# Reading the edits to a minibinder against a uracil-DNA glycosylase-like protein

The starting design is a helical minibinder of 65 residues that lays its third helix across a surface made mostly of loops. Its target is a bacterial protein containing a uracil-DNA glycosylase-like domain.

Target sequence: MIEEFSKNIPSTLLRKSGSVFYSGRDAFSNKADLYILGINPGGDPDEQASETIAWHTKKVLQNEPDNWSAYRDESWKDSVPGTWSMQPRVLHLFNKLGYQAGKVPASNVIFQRSRRESNIKHELRQLADECWPFHQAILEELEPKAILCFGNTAGDIVRKIVGANKQIDEFIETNNRRWRSRAYQGSSGIKVIVPTHPSIADWTASDTDPTAMIKRVLSA

Starting design: MRFDPEDVESMDDLKRLARSLGKSEDREQYRELAKAAGFTSPQEFRNYLRLEVGYSERRLDRIER

Structure prediction before any mutation:
């Protein structure tokens, strides 16, 4: 099944620096409760020019374990796997939901790395639209209850593409900044959950932890 | 550039104010904005500017110089 999804990666992107799969074969083999999307791969496209979408896809499909997860098993910034920045915060969510990291399908809205200044919304939407056939195939086959988008940049794009424009829940931080994580639903029933990005908010801390809201939305 | 700290009530306000500072790259004004928005971690504010406002690493390095 993961091989069939990989055929939906646009051929024009294969030589560009980036990545598609943040989970291995097991995560894409069965219906899922949750599909997780960041905006695009981190890192520097010049320093990682050889880490192309084609190269990374081959690595995940051929060299990584079937139960692989980038959030649990990958070393970021030479740290112990699963311990860098957002990784433990995403793993905290999986623990609270009772999910195994290797069974949660994960990717990014946009597959290519970028070093340029902030894209205007139109440019980001064009890049997302180019990648969306891949995500559409995931949604059709795996039928997740919700798409969880890390942060508002990814969330605004995804909820507009899938038509999830009615806010149905929120979490307000119990600190002085009081920022909001929000969930949305469309007429089709699809839900889009948009917590504050886990690189920006410490999900393991009670005053910034959106997991109770995420759990509510998945149970509704 | 000046702003009232109490005007930072949402991430949209924060994004708008950060963009209005963009050309100056005045480190002290960015520091004041981070305080007004409730950031206690410079790294989390840098991540916000990169991920939600869309600043390049090069601009972020200049702001933090």
């Amino acid at each position: 099944m993961i091989e069939e999804f990989s055929k939906n990666i646009p051929s024009t992107l294969l030589r560009k620096s980036g990545s598609v799969f943040y989970s291995g074969r097991d995560a894409f083999s069965n219906k899922a409760d949750l599909y997780i999307l960041g905006i695009n791969p981190g890192g520097d496209p010049d320093e990682q020019a050889s880490e192309t979408i084609a190269w990374h896809t081959k690595k995940v499909l051929q060299n990584e374990p079937d139960n692989w997860s980038a959030y649990r098993d990958e070393s970021w910034k030479d740290s112990v796997p699963g311990t860098w920045s957002m990784q433990p915060r995403v793993l905290h969510l999986f623990n609270k939901l009772g999910y195994q990291a290797g069974k949660v399908p994960a990717s990014n809205v946009i597959f290519q790395r970028s070093r340029r200044e902030s894209n205007i919304k139109h440019e980001l939407r064009q890049l997302a639209d180019e990648c969306w056939p891949f995500h559409q195939a995931i949604l059709e086959e795996l039928e997740p209850k919700a798409i969880l988008c890390f942060g508002n940049t990814a969330g605004d794009i995804v909820r507009k593409i899938v038509g999830a424009n009615k806010q149905i829940d929120e979490f307000i931080e119990t600190n002085n900044r009081r920022w909001r994580s929000r969930a949305y639903q469309g007429s089709s029933g699809i839900k889009v959950i948009v917590p504050t990005h886990p690189s920006i908010a410490d999900w393991t801390a009670s005053d910034t932890d959106p997991t109770a809201m995420i759990k509510r939305v998945l149970s509704a | 550039m000046r702003f009232d700290p109490e005007d930072v009530e949402s991430m949209d306000d924060l994004k708008r104010l950060a963009r209005s500072l963009g050309k100056s790259e005045d480190r002290e004004q960015y520091r004041e904005l981070a305080k007004a928005a409730g950031f206690t971690s410079p790294q989390e504010f840098r991540n916000y500017l990169r991920l939600e406002v869309g600043y390049s690493e090069r601009r972020l390095d200049r702001i933090e110089r």

Nothing here has been measured: structures and outcomes alike are computed predictions.

The binder's Met11 and Leu14 in helix 1, Phe39 in a loop and Tyr48 in helix 3 gather around the target's Trp179. Binder Phe39, Glu44, Tyr48 and Leu51 cover the target's Ile200. Polar contacts border this hydrophobic patch. Binder Glu44 pairs with target Arg89, and binder Arg59 with target Glu117, while the binder's Asn47, Leu51 and Glu52 supply hydrogen bonds.

Each mutant is built on the running best and compared with it, beginning with this design.

## Aspartate in place of Arg19, tyrosine in place of Glu52, aspartate in place of Ser56

This triple mutation severely compromises predicted affinity. Binder Glu52, in helix 3, normally hydrogen-bonds to the target's Asn152 and Thr153. The binder's Ser56 rests against target Glu117, and its Arg19 has no lasting contact. The mutant cannot be placed reliably on the target. A bulky tyrosine probably cannot reproduce the carboxylate's bonds, though the other edits may contribute.

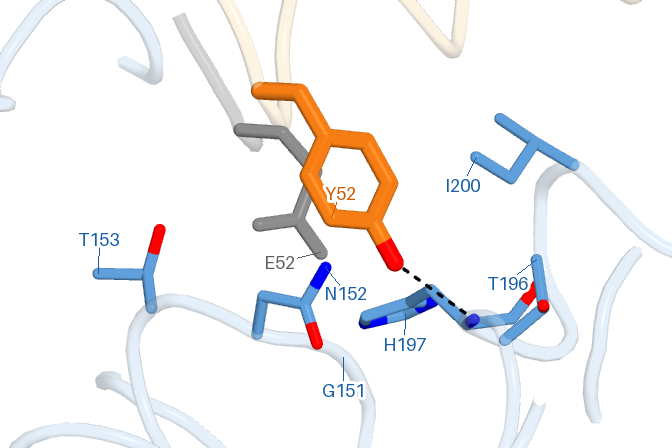
Tyrosine in place of binder Glu52, with the old side chain gray, the new one orange and target residues, including Gly151, Asn152 and Thr153, blue. Throughout, dashed lines are the polar contacts of just the one model drawn; the text counts only contacts that most of the models share.

## Phenylalanine in place of Met11, glutamine in place of Asn47, isoleucine in place of Tyr55

Per the prediction, these edits appear to compromise binding greatly. Beforehand, the binder's Met11 lies against target Trp179, its Asn47 bonds to the backbone of target Ser199, and its loop residue Tyr55 grazes target Glu117. Afterward, no dependable complex emerges. A rigid ring could crowd the tryptophan, or a longer amide could overshoot its partner, but the effects cannot be separated.

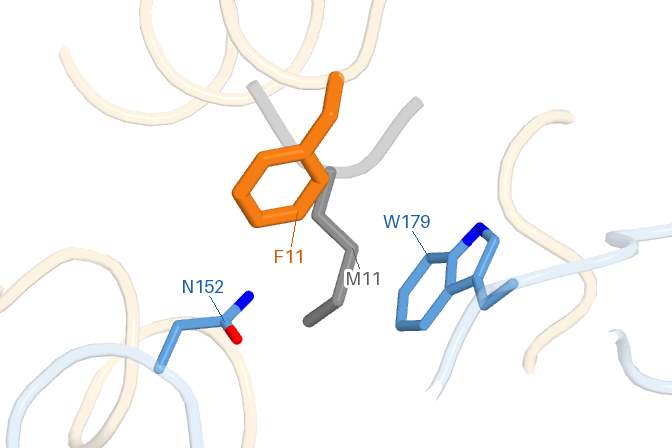
Phenylalanine in place of binder Met11, overlaid on the earlier pose beside target Asn152 and Trp179.

## Arginine in place of Glu9, glutamate in place of Arg58

Where these charge reversals are made, the binder's predicted affinity climbs. Neither position 9, in a loop, nor position 58, in helix 4, touches the target consistently before or after, so the contacts do not explain the gain. Both edits are carried forward in the new running best.

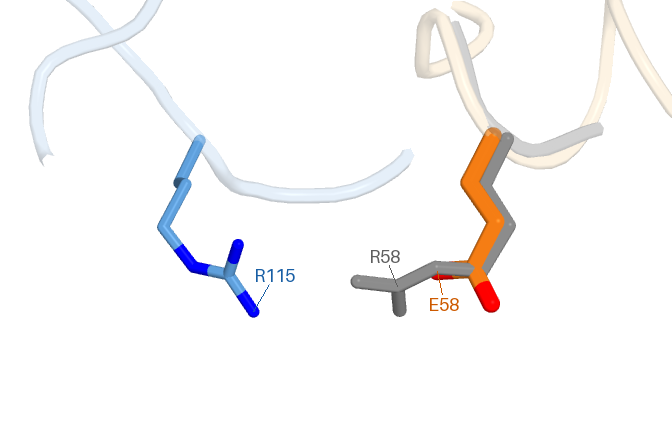
Glutamate in place of binder Arg58, shown with target Arg115.

## Asparagine in place of Glu52, valine in place of Arg59

The double mutation sharply compromises computed affinity. It shortens and neutralizes the side chain that bonds to target Asn152 and Thr153, and it takes from helix 4 the positive charge that pairs with target Glu117. Either loss might explain why the mutant has no convincing position on the target.

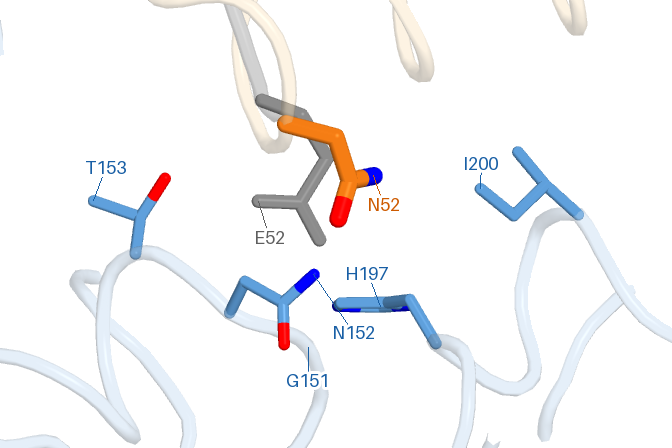
Asparagine in place of binder Glu52, near target Gly151, Asn152 and Thr153.

## Aspartate in place of Leu51

As modelled, aspartate at position 51 appears to compromise binding severely. The original leucine, in helix 3, nestles against target His197 and Ile200 while its backbone bonds to target Thr153. With aspartate, the binder's placement becomes uncertain. The likely cause is that a charged group gives up water at considerable cost and gains little from a nonpolar neighbor.

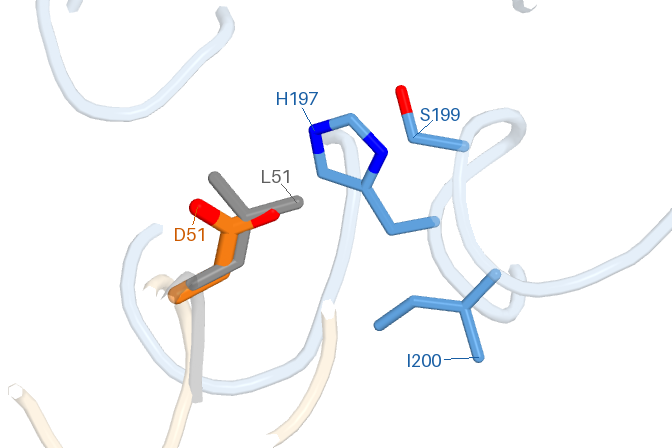
Aspartate in place of binder Leu51, overlaid on the earlier pose with target His197, Ser199 and Ile200.

## Threonine in place of Glu44

Where threonine is introduced, expected affinity slips. In the running best, this helix 3 glutamate forms its salt bridge with target Arg177 and also leans on target Ile200. Threonine keeps the packing but loses the bridge, which suggests that the charge adds something that packing alone does not.

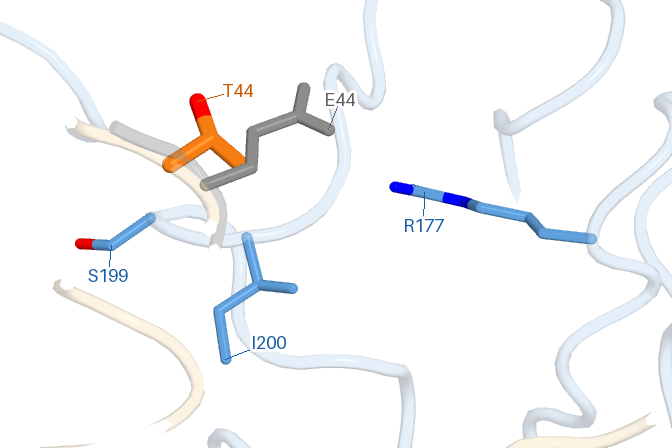
Threonine in place of binder Glu44, with target Arg177, Ser199 and Ile200.

## Asparagine in place of Glu52, glutamine in place of Gly54, lysine in place of Arg59

This combination greatly compromises predicted affinity. Before the edits, the binder's Glu52 bonds to target Asn152 and Thr153, its Arg59 pairs with target Glu117, and its loop residue Gly54 shares a backbone hydrogen bond with target Ser118. No trustworthy arrangement remains. Glycine permits backbone angles that glutamine resists, but any of the edits could be responsible.

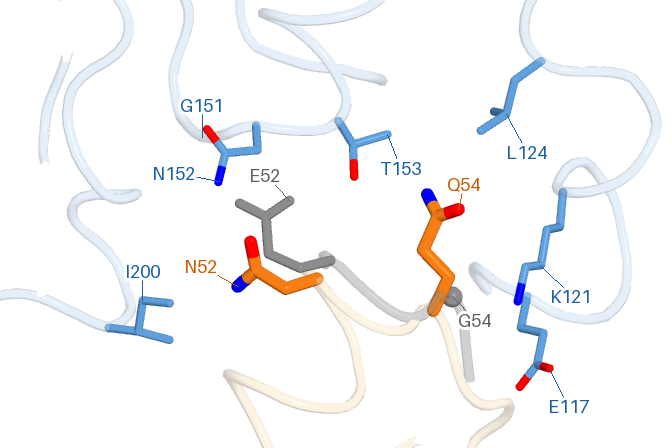
Asparagine in place of binder Glu52 and glutamine in place of Gly54, with target residues including Glu117, Asn152 and Thr153.

## Histidine in place of Leu14, tyrosine in place of Gly54

By computation, this pair appears to weaken binding drastically. Binder Leu14 had offered a nonpolar surface to target Trp179, and binder Gly54 had bonded to the backbone of target Ser118. The mutant's fit is unresolved. Added polarity in helix 1 and added bulk in the loop are both plausible causes.

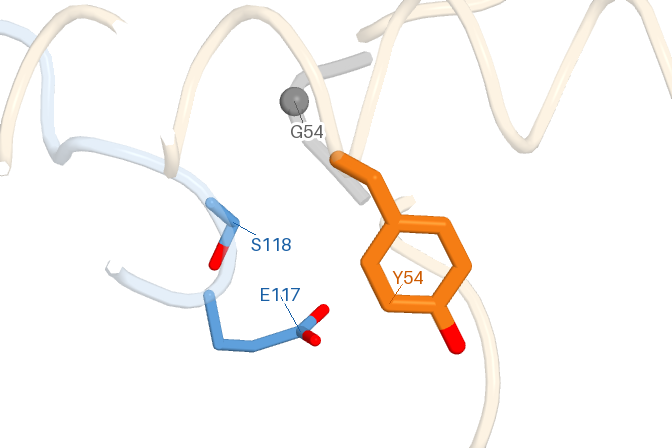
Tyrosine in place of binder Gly54, superimposed on the earlier pose near target Glu117 and Ser118.

## Threonine in place of Glu52

Where this edit is made alone, predicted affinity falls steeply. Glutamate lies along target Gly151 and Asn152, bonding to the backbone of Asn152 and Thr153 and to the Thr153 side chain. With threonine, the binder finds no secure placement. A short, neutral side chain presumably cannot reach and satisfy those hydrogen bond donors. The importance of this glutamate could also account for the earlier mutants that replaced it.

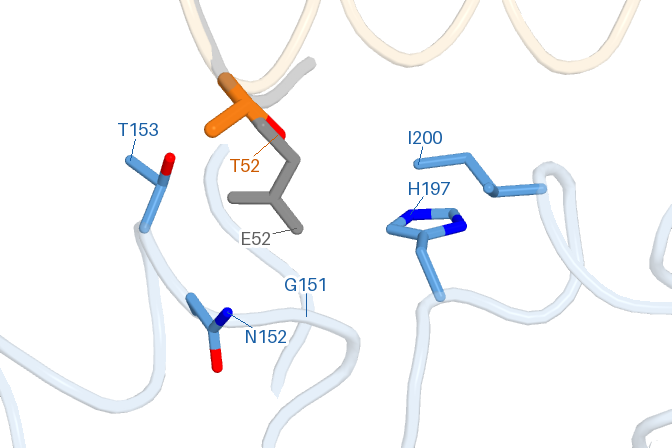
Threonine in place of binder Glu52, overlaid on the earlier pose beside target Gly151, Asn152 and Thr153.

## Proline in place of Leu14, valine in place of Ala37, isoleucine in place of Tyr48

The triple mutation badly compromises modelled affinity. All three original residues meet target Trp179, although Ala37, in helix 2, only brushes it. Binder Tyr48 also covers target Ile200. The mutant yields no reliable complex. Proline may disrupt helix 1, and isoleucine lacks tyrosine's flat ring, but no single edit can be blamed.

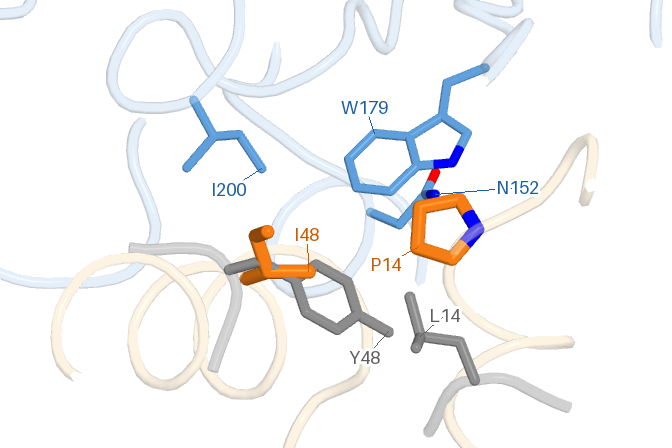
Isoleucine in place of binder Tyr48 and proline in place of Leu14, with target Asn152, Trp179 and Ile200.

## Leucine in place of Ala37, lysine in place of Arg59

Per the prediction, these edits appear to compromise binding heavily. Binder Ala37 lightly touches target Arg177 and Trp179, and binder Arg59 bridges to target Glu117. Once both change, the docking is doubtful. Leucine may need more room than is available, or lysine, despite keeping the charge, may miss arginine's hydrogen bond geometry.

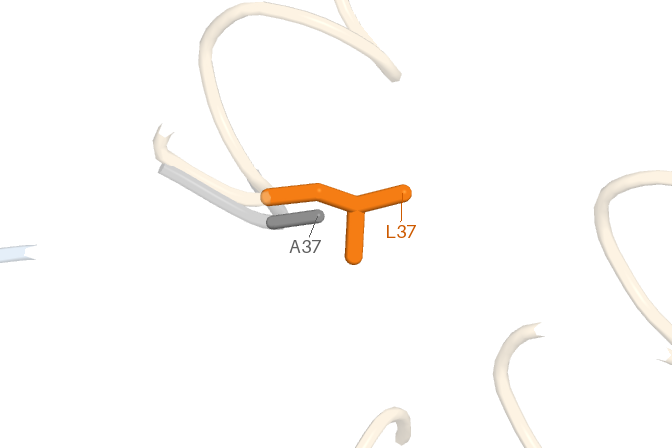
Leucine in place of binder Ala37, overlaid on the earlier pose, with no target residue close enough to draw.

## Aspartate in place of Phe39, tryptophan in place of Glu44, glutamine in place of Val53

Where these edits are made, computed affinity plunges. They remove the binder's loop ring from target Trp179 and its salt bridge from target Arg177; binder Val53, in helix 3, had no persistent contact. The mutant cannot be confidently positioned, perhaps because hydrophobic cover and charge pairing are lost together.

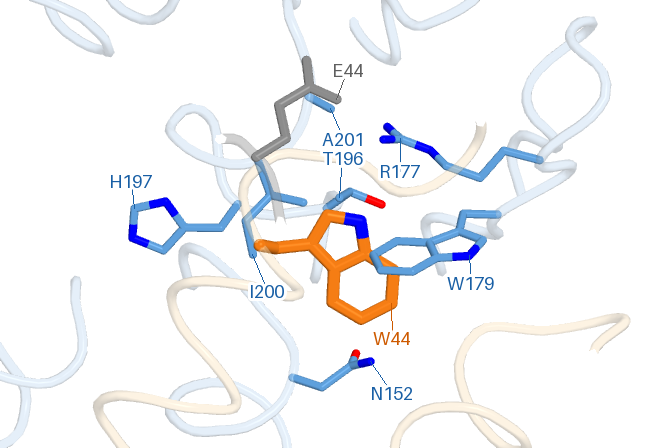
Tryptophan in place of binder Glu44, superimposed on the earlier pose among target residues including Arg177, Trp179 and Ile200.

## Aspartate in place of Ala37 and of Phe39, tyrosine in place of Val53

This mutation severely compromises expected affinity. Binder Ala37 and Phe39 both border target Trp179, whereas binder Val53 has no regular partner. No credible complex results. Carboxylates probably suit the tryptophan's surroundings poorly, even with target Arg177 nearby, though the edits are not tested separately.

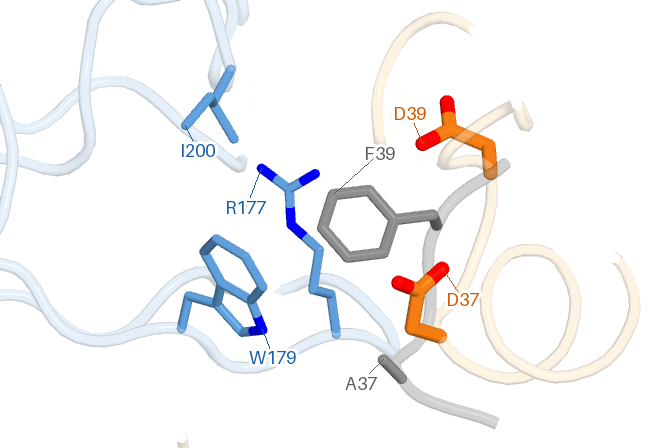
Aspartate in place of binder Phe39 and Ala37, overlaid on the earlier pose with target Arg177, Trp179 and Ile200.

## Arginine in place of Asn47

As modelled, arginine at position 47 appears to compromise binding greatly. The helix 3 asparagine sits against target Ser199 and hydrogen-bonds to its backbone, whereas the arginine mutant has no well-defined placement. A backbone partner has little freedom to adjust, so a compact amide probably fits where a long, charged side chain does not.

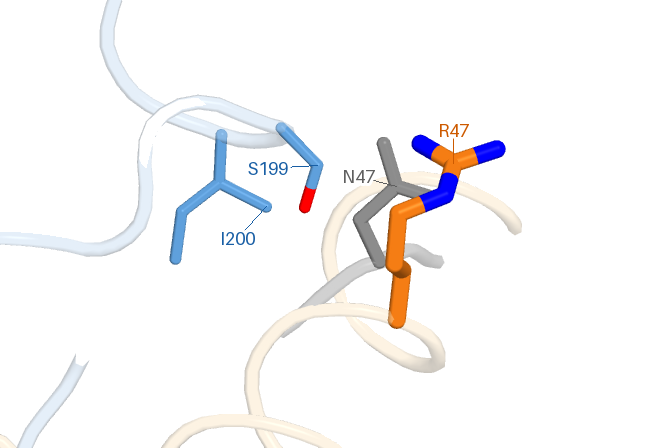
Arginine in place of binder Asn47, beside target Ser199 and Ile200.

## Phenylalanine in place of Tyr48

Where phenylalanine is introduced, predicted affinity climbs steeply. Both rings press against target Trp179 and Ile200 from helix 3, so the contacts alone do not explain the difference. The edit removes only a hydroxyl, and a reasonable inference is that this polar group is costly to bury in a hydrophobic patch. This mutant becomes the running best.

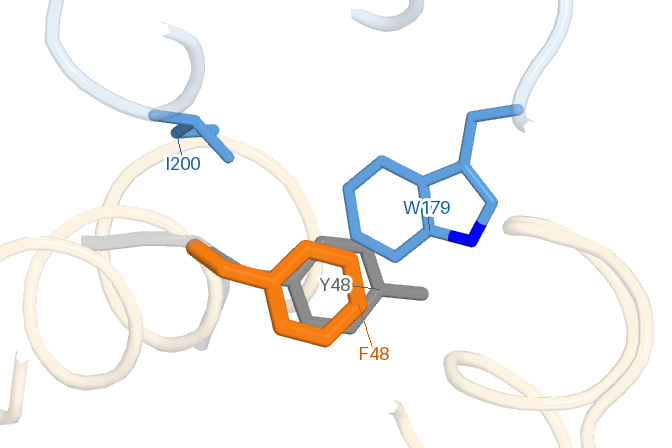
Phenylalanine in place of binder Tyr48, with target Trp179 and Ile200.

## Arginine in place of Ser56, tyrosine in place of Glu57

The double mutation strongly compromises computed affinity. Binder Ser56, in the loop before helix 4, touches target Glu117 and bonds to it through its own backbone. Binder Glu57 has no stable contact. Although arginine could in principle pair with the target's glutamate, the mutant's position is uncertain. Its bulk may disturb the loop, but the tyrosine could also matter.

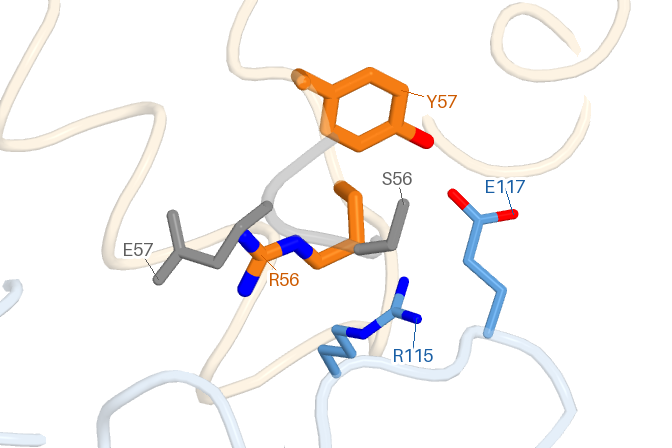
Arginine in place of binder Ser56 and tyrosine in place of Glu57, overlaid on the earlier pose near target Arg115 and Glu117.

## Alanine in place of Leu14 and of Ser20, arginine in place of Glu58

Per the prediction, these edits appear to boost binding. In helix 1, Ala14 only skims target Trp179, where leucine had packed, and position 20 remains without a steady contact. In the running best, binder Glu58 bridges to target Arg115 but also lies near the like-charged target Asp44. The restored arginine does neither, and binder Gly54 regains its backbone bond to target Ser118.

Relief of repulsion or alanine's preference for helices may help. Neither is isolated, and the opposite edit at position 58 was also part of a gain. All three edits pass into the new running best.

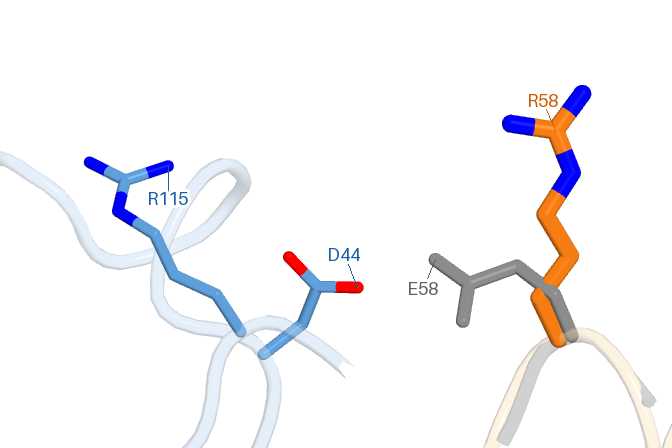
Arginine in place of binder Glu58, with target Asp44 and Arg115.

## Phenylalanine in place of Asn47, tyrosine in place of Glu52

Where both rings are introduced, predicted affinity drops sharply. Binder Phe47 touches target Ser85 and Ser199 but loses the backbone hydrogen bond. Binder Tyr52 rests on target Ile200, abandoning Gly151, Asn152 and Thr153, and binder Leu51 also loses its bond to Thr153. Binder Arg50 gains bonds to the backbone of target Gly43 and Ser114, but these evidently do not make up for the lost network.

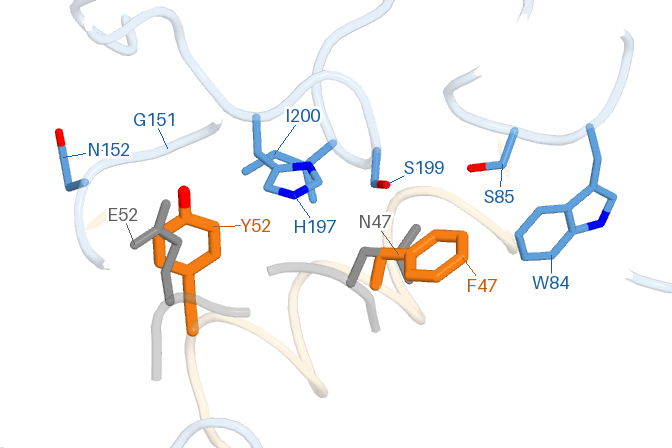
Tyrosine in place of binder Glu52 and phenylalanine in place of Asn47, with target residues including Ser85, Asn152, Ser199 and Ile200.

## The final design

The best design overall has arginine in place of Glu9, alanine in place of Leu14 and of Ser20, and phenylalanine in place of Tyr48. Position 58 is back to its original arginine. The design is predicted to bind far better than the start, and its interface is modelled with confidence.

Final design: MRFDPEDVRSMDDAKRLARALGKSEDREQYRELAKAAGFTSPQEFRNFLRLEVGYSERRLDRIER

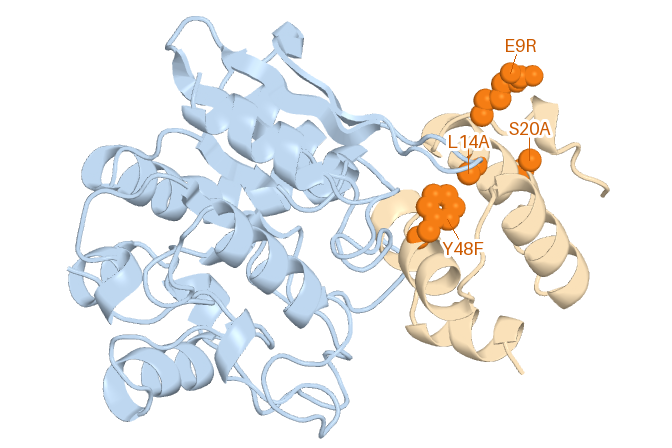
The whole final complex, with the target pale blue, the binder pale orange and side chains that differ from the start as orange spheres.

## What this target wants from a binder

The predictions favor nonpolar cover for the target's Trp179 and Ile200, supplied by binder Met11, Phe39, Phe48 and Leu51. Single edits support phenylalanine over tyrosine at position 48 and leucine over aspartate at 51. Position 14 can be as small as alanine, at least alongside its accompanying edits.

Around that patch, they favor polar side chains of suitable reach: glutamate at binder position 52 for target Asn152 and Thr153, asparagine at 47 for the backbone of target Ser199, and glutamate at 44 for target Arg89 or Arg177. The binder's Gly54, Ser56 and Arg59 engage the target loop from Arg116 to Ser118, although the case for keeping them rests on combined edits.

The changes to avoid are charge in the hydrophobic patch, a shorter or aromatic side chain at binder position 52, a larger one at 47 and loss of the acid at 44. More tentatively, the predictions also disfavor added bulk at binder positions 37, 54 and 56.